Q: The target is maleylacetoacetate isomerase from Bilateria, with this sequence: MRTSFACLMKPVLHGYFRSSCSWRVRIAFALKGIEYDQVPVNLVKDGGQQLTDQYKTVNPMQQVPAVTIDGITLSQSLAIIQYIDETRPRPPLIPADLQQRAQVRMISDLIASGIQPLQNLYVLQKVGEEKLQWAQHFINKGFKALESILKQTSGTYCVGNEISMADICLVPQVYNAERYKVDLDQYPTIKQINQTLMELEAFKVSHPSCQPDTPDDLRS

The starting design is a 67-residue minibinder: RYERFLSEEDIFYLEIDLFDILNSDYSDEKKIEKIFRYLKRFFDDYGINPSDEDIEEIAEYLLEKNR

The two are predicted to dock like this:
């Protein structure tokens, strides 16, 4: 059996070490044991390297992440993760049980659509002087709902006892919450699941502090 | 004081960028060293060149503020 040359090439992640959405994709690759190359797109340097005409050909939204995999280029972290899960099915990131499957998608969408975008740099710049209160407000609003949901769905992880796309979304969002000084003691289920996940190798090796494009002064 | 070089908005983003260093298990000396290197690169990127003494004072301020 022969695979095409495109199938033998390592996936390429166009990302930024500090990007929450890029981190989700790195976690997915790590959980799958997939080796990949990273092409840095520095969102700060040179006025934002994502804003070049060259990067626009990779992703018309001029955002990270984008992944070149199997001869195609995909954007949107949840779409990328689901493609990875469907084409490299072991270990699964989305459960087979239809109710748990719906719960994983619900939690993932709550974070990826309902919480994280409100802390994007371009949003905070539009908000101006109230940007800290804005970020804290919407993270707390989302975490209150998420805490209630997780009380019903969680076991060891967000949904039951198997790691899923929901956990992949949770960890970068908790990291952001901490950077915006949100008090996680209000959300003990979120806090505990995050602590458990951060002990796992996949979440350690994908961390923003140790990526190829992490500046030396920011490595920990 | 940091006000010669940094706005309150600058402090906000610096604290976000330095989160891992500030909350690490490093000694205060090591944290100051890493914050100093980060600030030197930060100011250089903006074309501002504070003295090393000024940068160290700012690093100490950021560390103390975030204890």

How does it sit on the target?

A: All structures and binding outcomes here are computed; none is measured. The binder's first helix lays F12, Y13, I16 and F19 against a surface formed by the target's L121, K131, L132, Y175, E178, R179 and Y180. On that helix, E9, E15 and D17 form salt bridges, and D20 hydrogen-bonds to target Y175. The second helix uses K34, Y38 and R41 to meet the target's tail, between P215 and R219.

Q: What happens with I16→K in the first helix and Y38→D in the second?

A: Predicted binding is weaker, and the variant has no reliable pose. I16 packed against target R179 and Y180, and Y38 against D217 and L218. Each replacement puts a charge beside a like charge on the target, so repulsion and lost packing are plausible causes.

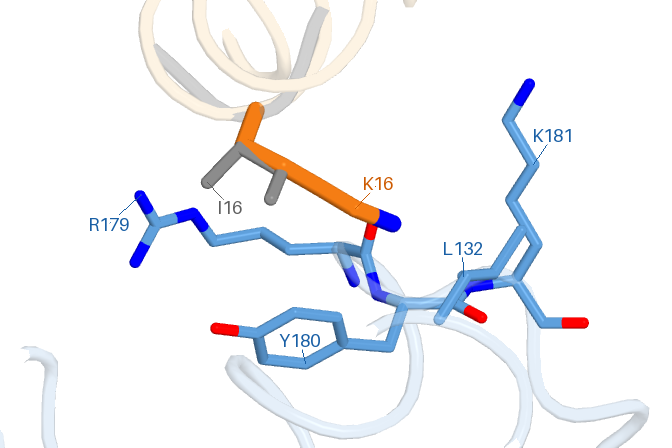
I16→K overlaid on the earlier pose near target R179 and Y180, with the old side chain gray, the new one orange and target residues blue. Only one of the repeated predictions is pictured each time, with dashes for its possible hydrogen bonds; some don't hold up in repeat predictions, and the text doesn't count them.

Q: What about F12→Y with D20→V, both in the first helix?

A: This variant underperforms the starting design in silico, and its placement is uncertain. F12 rested on target K131, L132 and Y180, where an added hydroxyl may fit poorly. Valine cannot make D20's side-chain hydrogen bond to target Y175. Either change could be responsible.

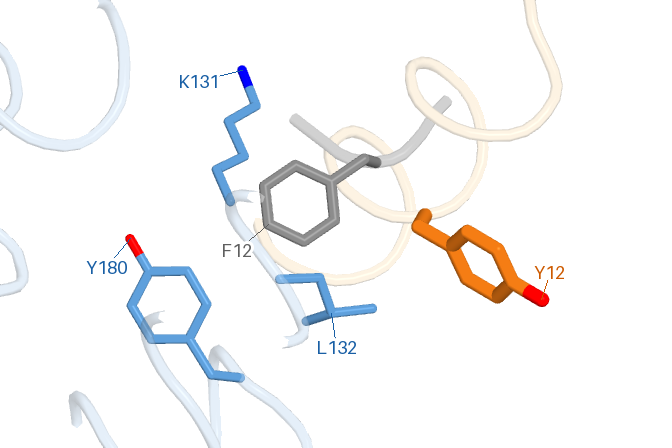
F12→Y beside target K131, L132 and Y180.

Q: And F19→V in the first helix with K34→Y in the second?

A: The calculation disfavors the pair and settles on no clear pose. Valine is probably too short to cover target Y175, E178 and R179 as F19 did. Tyrosine lacks the flexible, charged arm with which K34 reached the backbone of target R219.

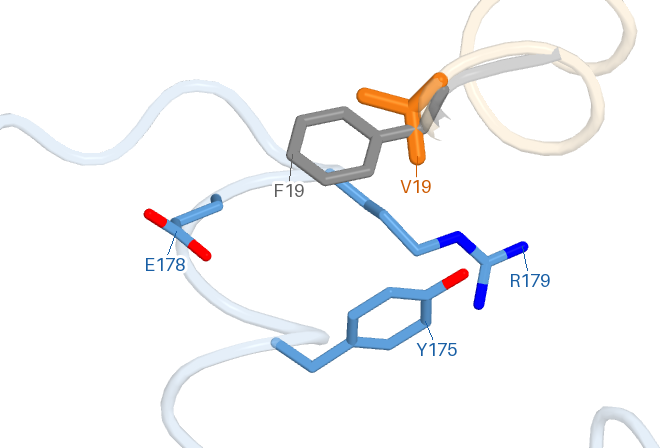
F19→V overlaid on the earlier pose near target Y175, E178 and R179.

Q: How do F19→Y and K34→R fare at those same positions?

A: Predicted binding is stronger, making this the best design so far. Y19 stays against target E178 and R179, though its contact with Y175 drops away, as does binder Y26's with target S220. R34 hydrogen-bonds to the backbone of both D217 and R219, where lysine reached only R219. Arginine's broad, donor-rich tip may suit this stretch, but the changes share the credit. Both carry forward.

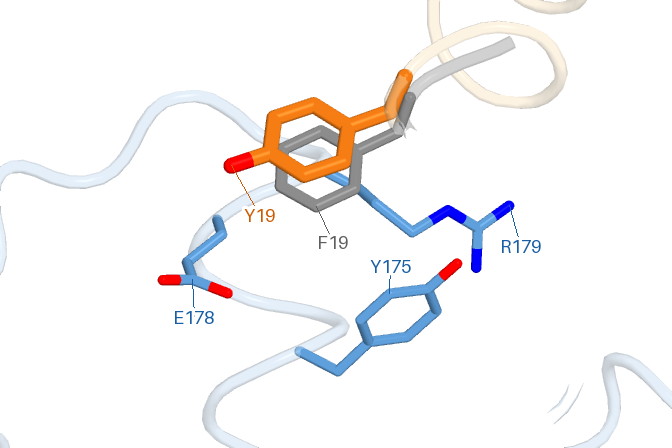
F19→Y beside target Y175, E178 and R179.

Q: What comes of Y13→N in the first helix with R34→P in the second?

A: They are predicted to be severely damaging relative to the best design so far, and no dependable pose emerges. Asparagine offers little of the surface that Y13 laid on target L121 and K131. Proline cannot donate R34's hydrogen bonds and may also distort the helix.

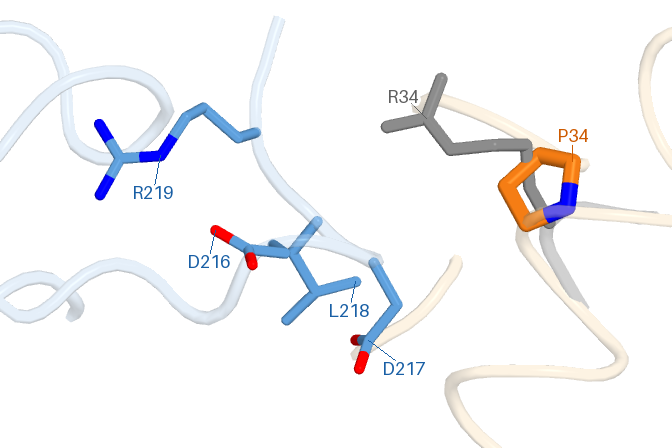
R34→P overlaid on the earlier pose near target D217 and R219.

Q: What do F12→I and I16→E do, a turn apart in the first helix?

A: Predicted binding is sharply reduced, leaving the binder's position unresolved. Both original residues packed against target Y180, with F12 also on K131 and L132. Glutamate might seem a partner for target R179, but the pair gives up a flat ring and makes a hydrophobic position charged, which may cost more than any attraction returns.

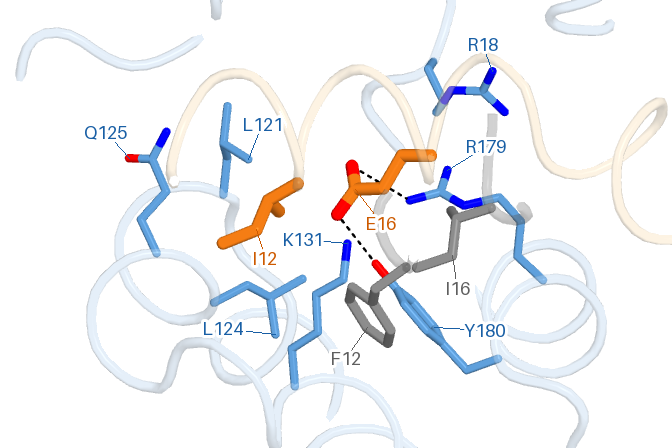
I16→E and F12→I near target K131, R179 and Y180.

Q: How about E15→N in the first helix, with R34→K reversing the earlier change?

A: The variant underperforms the best design so far in silico. E15 only grazed target K181, and N15 has no lasting contact, although binder N66 now hydrogen-bonds to K181. K34 keeps the bond to target R219's backbone but loses the one to D217. That fits an advantage for arginine, without excluding a contribution from position 15.

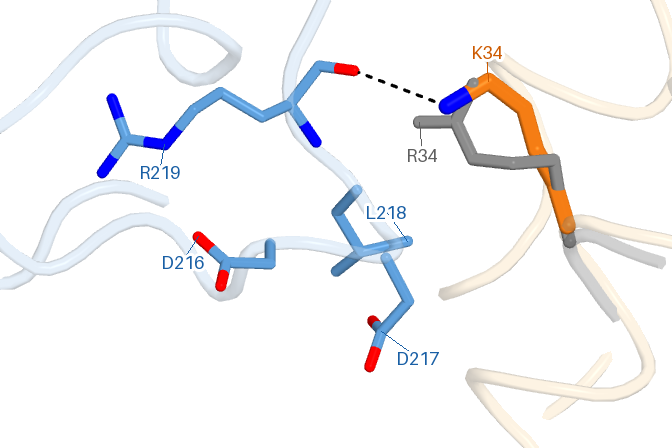
R34→K beside target D217 and R219.

Q: What is the result of D17→K and D20→T in the first helix?

A: The calculation strongly disfavors them, and no trustworthy pose remains. D17 formed a salt bridge and a backbone hydrogen bond with target R18, so lysine would turn attraction into repulsion. Threonine has a hydroxyl, but may not reproduce D20's hydrogen bond to target Y175.

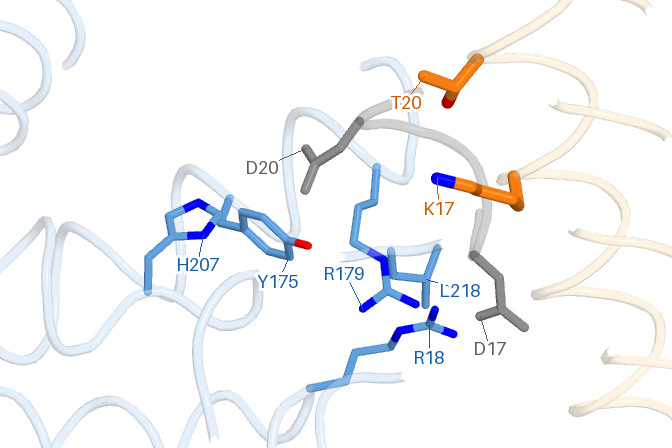
D17→K and D20→T near target R18, Y175 and R179.

Q: And R37→M alone, in the second helix?

A: Predicted binding is essentially unchanged, and R37 stays. Both side chains pack against target D217, which suggests that a long aliphatic stem is enough here and the charge adds little.

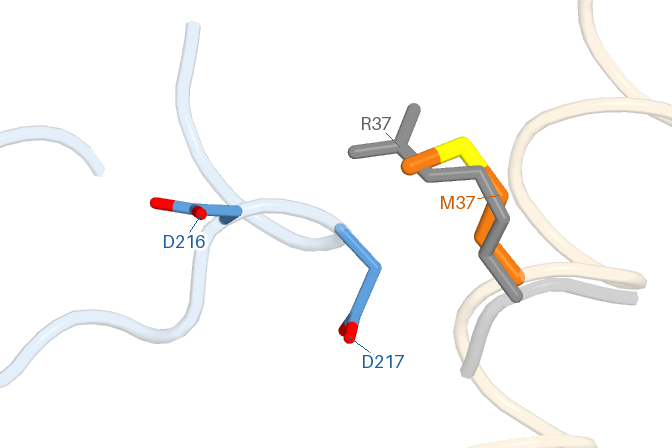
R37→M beside target D216 and D217.

Q: What does I16→L do in the first helix?

A: It is predicted to be advantageous and joins Y19 and R34 in the best design so far. Leucine keeps the same packing on target R179 and Y180 and the same backbone hydrogen bond to R179, so the contacts don't explain the gain. It may fit more snugly, and it generally suits helices better than isoleucine.

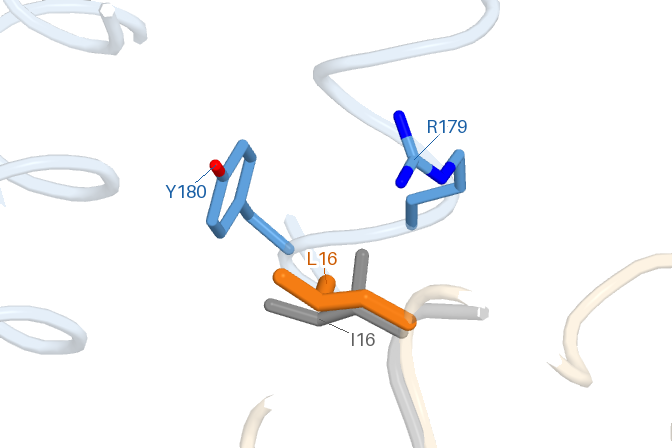
I16→L beside target R179 and Y180.

Q: What about L22→Y, farther along that helix?

A: The change is predicted to be tolerated, with no real gain, so it is not kept. Neither residue makes sustained contact with the target. Binder Y19 picks up a hydrogen bond to target E178, to no evident benefit.

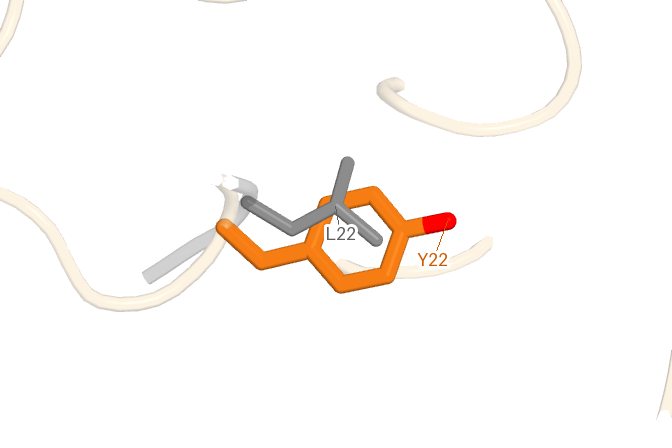
L22→Y, with no target residue close enough to draw.

Q: How does L16→Y in the first helix fare with Y38→F in the second?

A: Predicted binding is much weaker than for the best design so far. Binder Y16 keeps the backbone hydrogen bond to target R179, but packs on L121 instead of R179 and Y180. Binder Y13, D17 and Y19 lose their packing on target K131, R18 and Y175 respectively, while D20 gains a salt bridge to R179. F38 still lies on target D217 and L218. The bulky ring at 16 is the likelier cause, though the missing hydroxyl at 38 could matter.

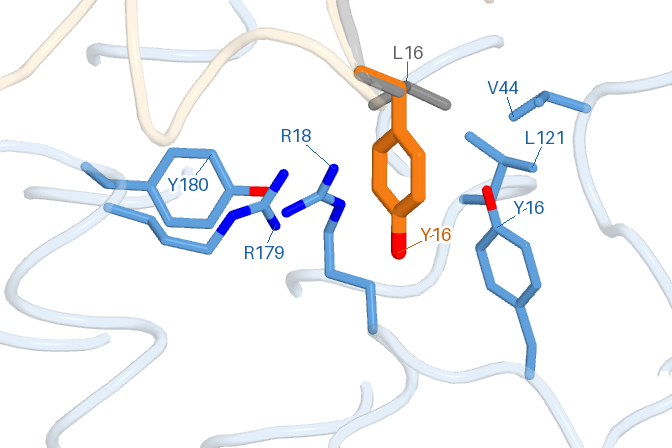
L16→Y near target L121, R179 and Y180, with the old binder overlaid on the new pose.

Q: And D20→Y by itself, in the first helix?

A: Predicted binding is reduced. The ring packs against target Y175, H207 and S220, but aspartate's hydrogen bond to Y175 disappears. That polar contact, or aspartate's charge, seems worth more than extra surface, which is consistent with the variants carrying valine and threonine here.

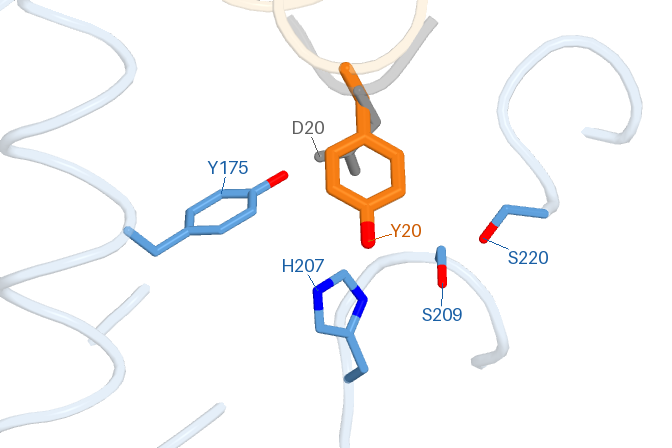
D20→Y beside target Y175, H207 and S220.

Q: What happens with L18→F in the same helix?

A: It underperforms the best design so far in silico. Phenylalanine packs on target L218, which leucine only brushed, and binder I21, Y26 and R34 also gain packing along the tail. However, R34 loses its hydrogen bond to target D217's backbone, and binder D17 its packing on R18. The larger ring may nudge these neighbors out of position.

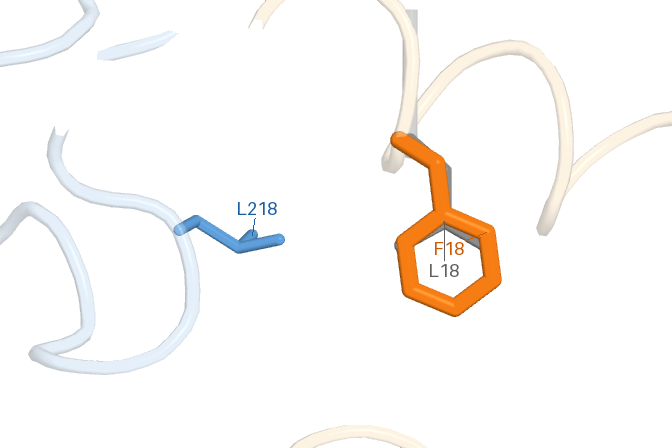
L18→F beside target L218.

Q: What about D54→E in the third helix?

A: Predicted binding is about the same, and D54 is retained. The change preserves the charge at a position where neither side chain engages the target.

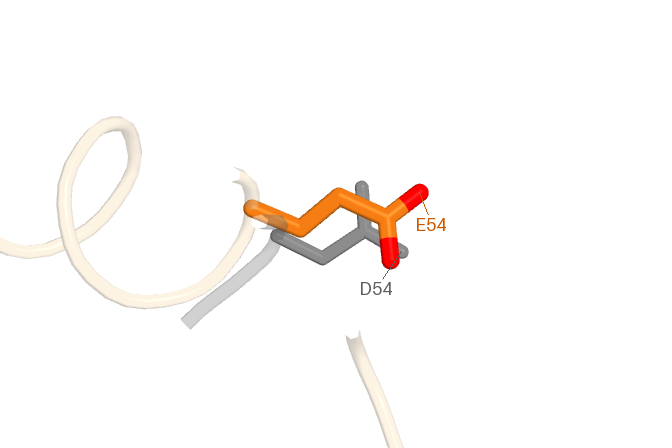
D54→E, with no target residue near enough to show.

Q: How do E15→Y in the first helix and Y38→Q in the second turn out?

A: The pair is predicted to be highly damaging, and the binder cannot be placed with confidence. E15 had only a marginal contact with target K181, whereas Y38 packed against D217 and L218. Losing that ring is the more obvious explanation, although the new bulk and lost charge at 15 may contribute.

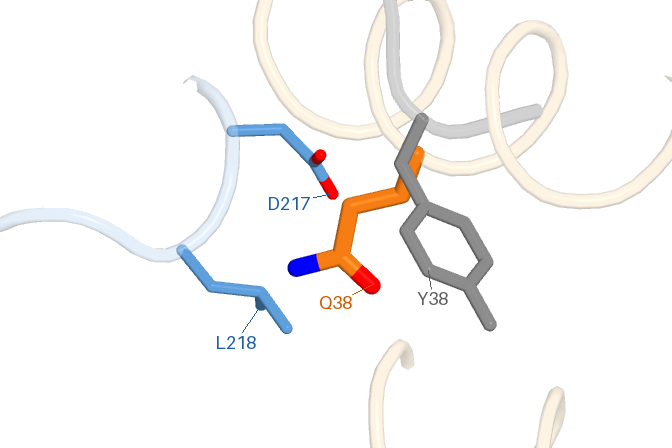
Y38→Q beside target D217 and L218.

Q: And E9→D with L14→I, both in the first helix?

A: Predicted binding is improved over the best design so far, and both changes are kept. D9 preserves the salt bridge to target K131 on a shorter side chain, and neither residue at 14 makes a steady target contact. The contacts leave the gain unexplained, and neither change can be credited alone.

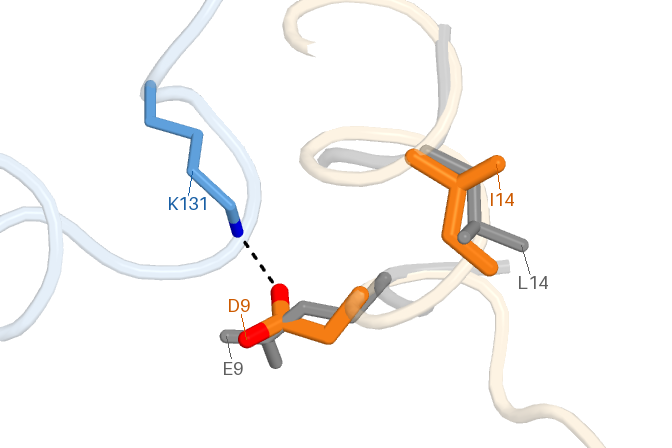
E9→D and L14→I, with target K131.

Q: Which design comes out best overall?

A: The one combining E9→D, L14→I, I16→L, F19→Y and K34→R. Its predicted binding is much stronger than the starting design's, and its interface is modelled with confidence.

Its sequence is: RYERFLSEDDIFYIELDLYDILNSDYSDEKKIERIFRYLKRFFDDYGINPSDEDIEEIAEYLLEKNR

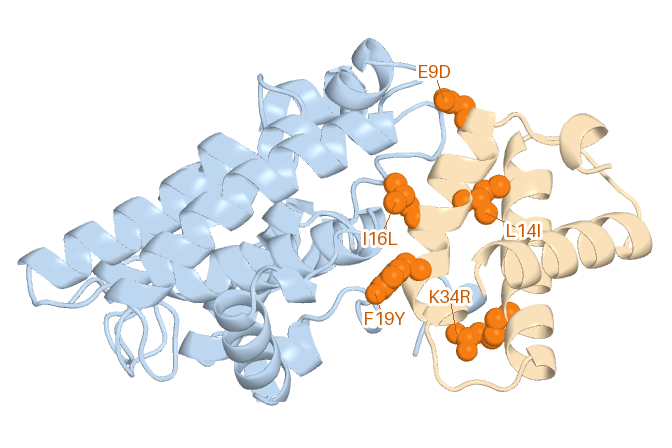
The final complex, with the target pale blue, the binder pale orange and side chains that differ from the start as orange spheres.

Q: What does this target want from a binder?

A: The predictions favor a hydrophobic face on the first helix, bordered by acids. Aromatic rings at binder positions 12, 13 and 19 cover target L121, L132, Y180 and the side chains of K131, E178 and R179. At 16, a medium aliphatic residue packs on R179 and Y180, with leucine preferred to isoleucine. Aspartates at 9, 17 and 20 meet target K131, R18 and Y175 respectively.

On the second helix, the favored design uses R34 to hydrogen-bond to the backbone of the target's tail, a ring at 38 against D217 and L218, and R41 to pair with D217. Binder positions 22, 37 and 54 accept the substitutions tried.

The calculations argue against bulky rings at 18 and 20, where added packing comes with a lost hydrogen bond. On the less certain evidence of paired changes, they also disfavor charge or a large ring at 16, a positive charge at 17, proline at 34, and losing the rings at 12, 13, 19 or 38.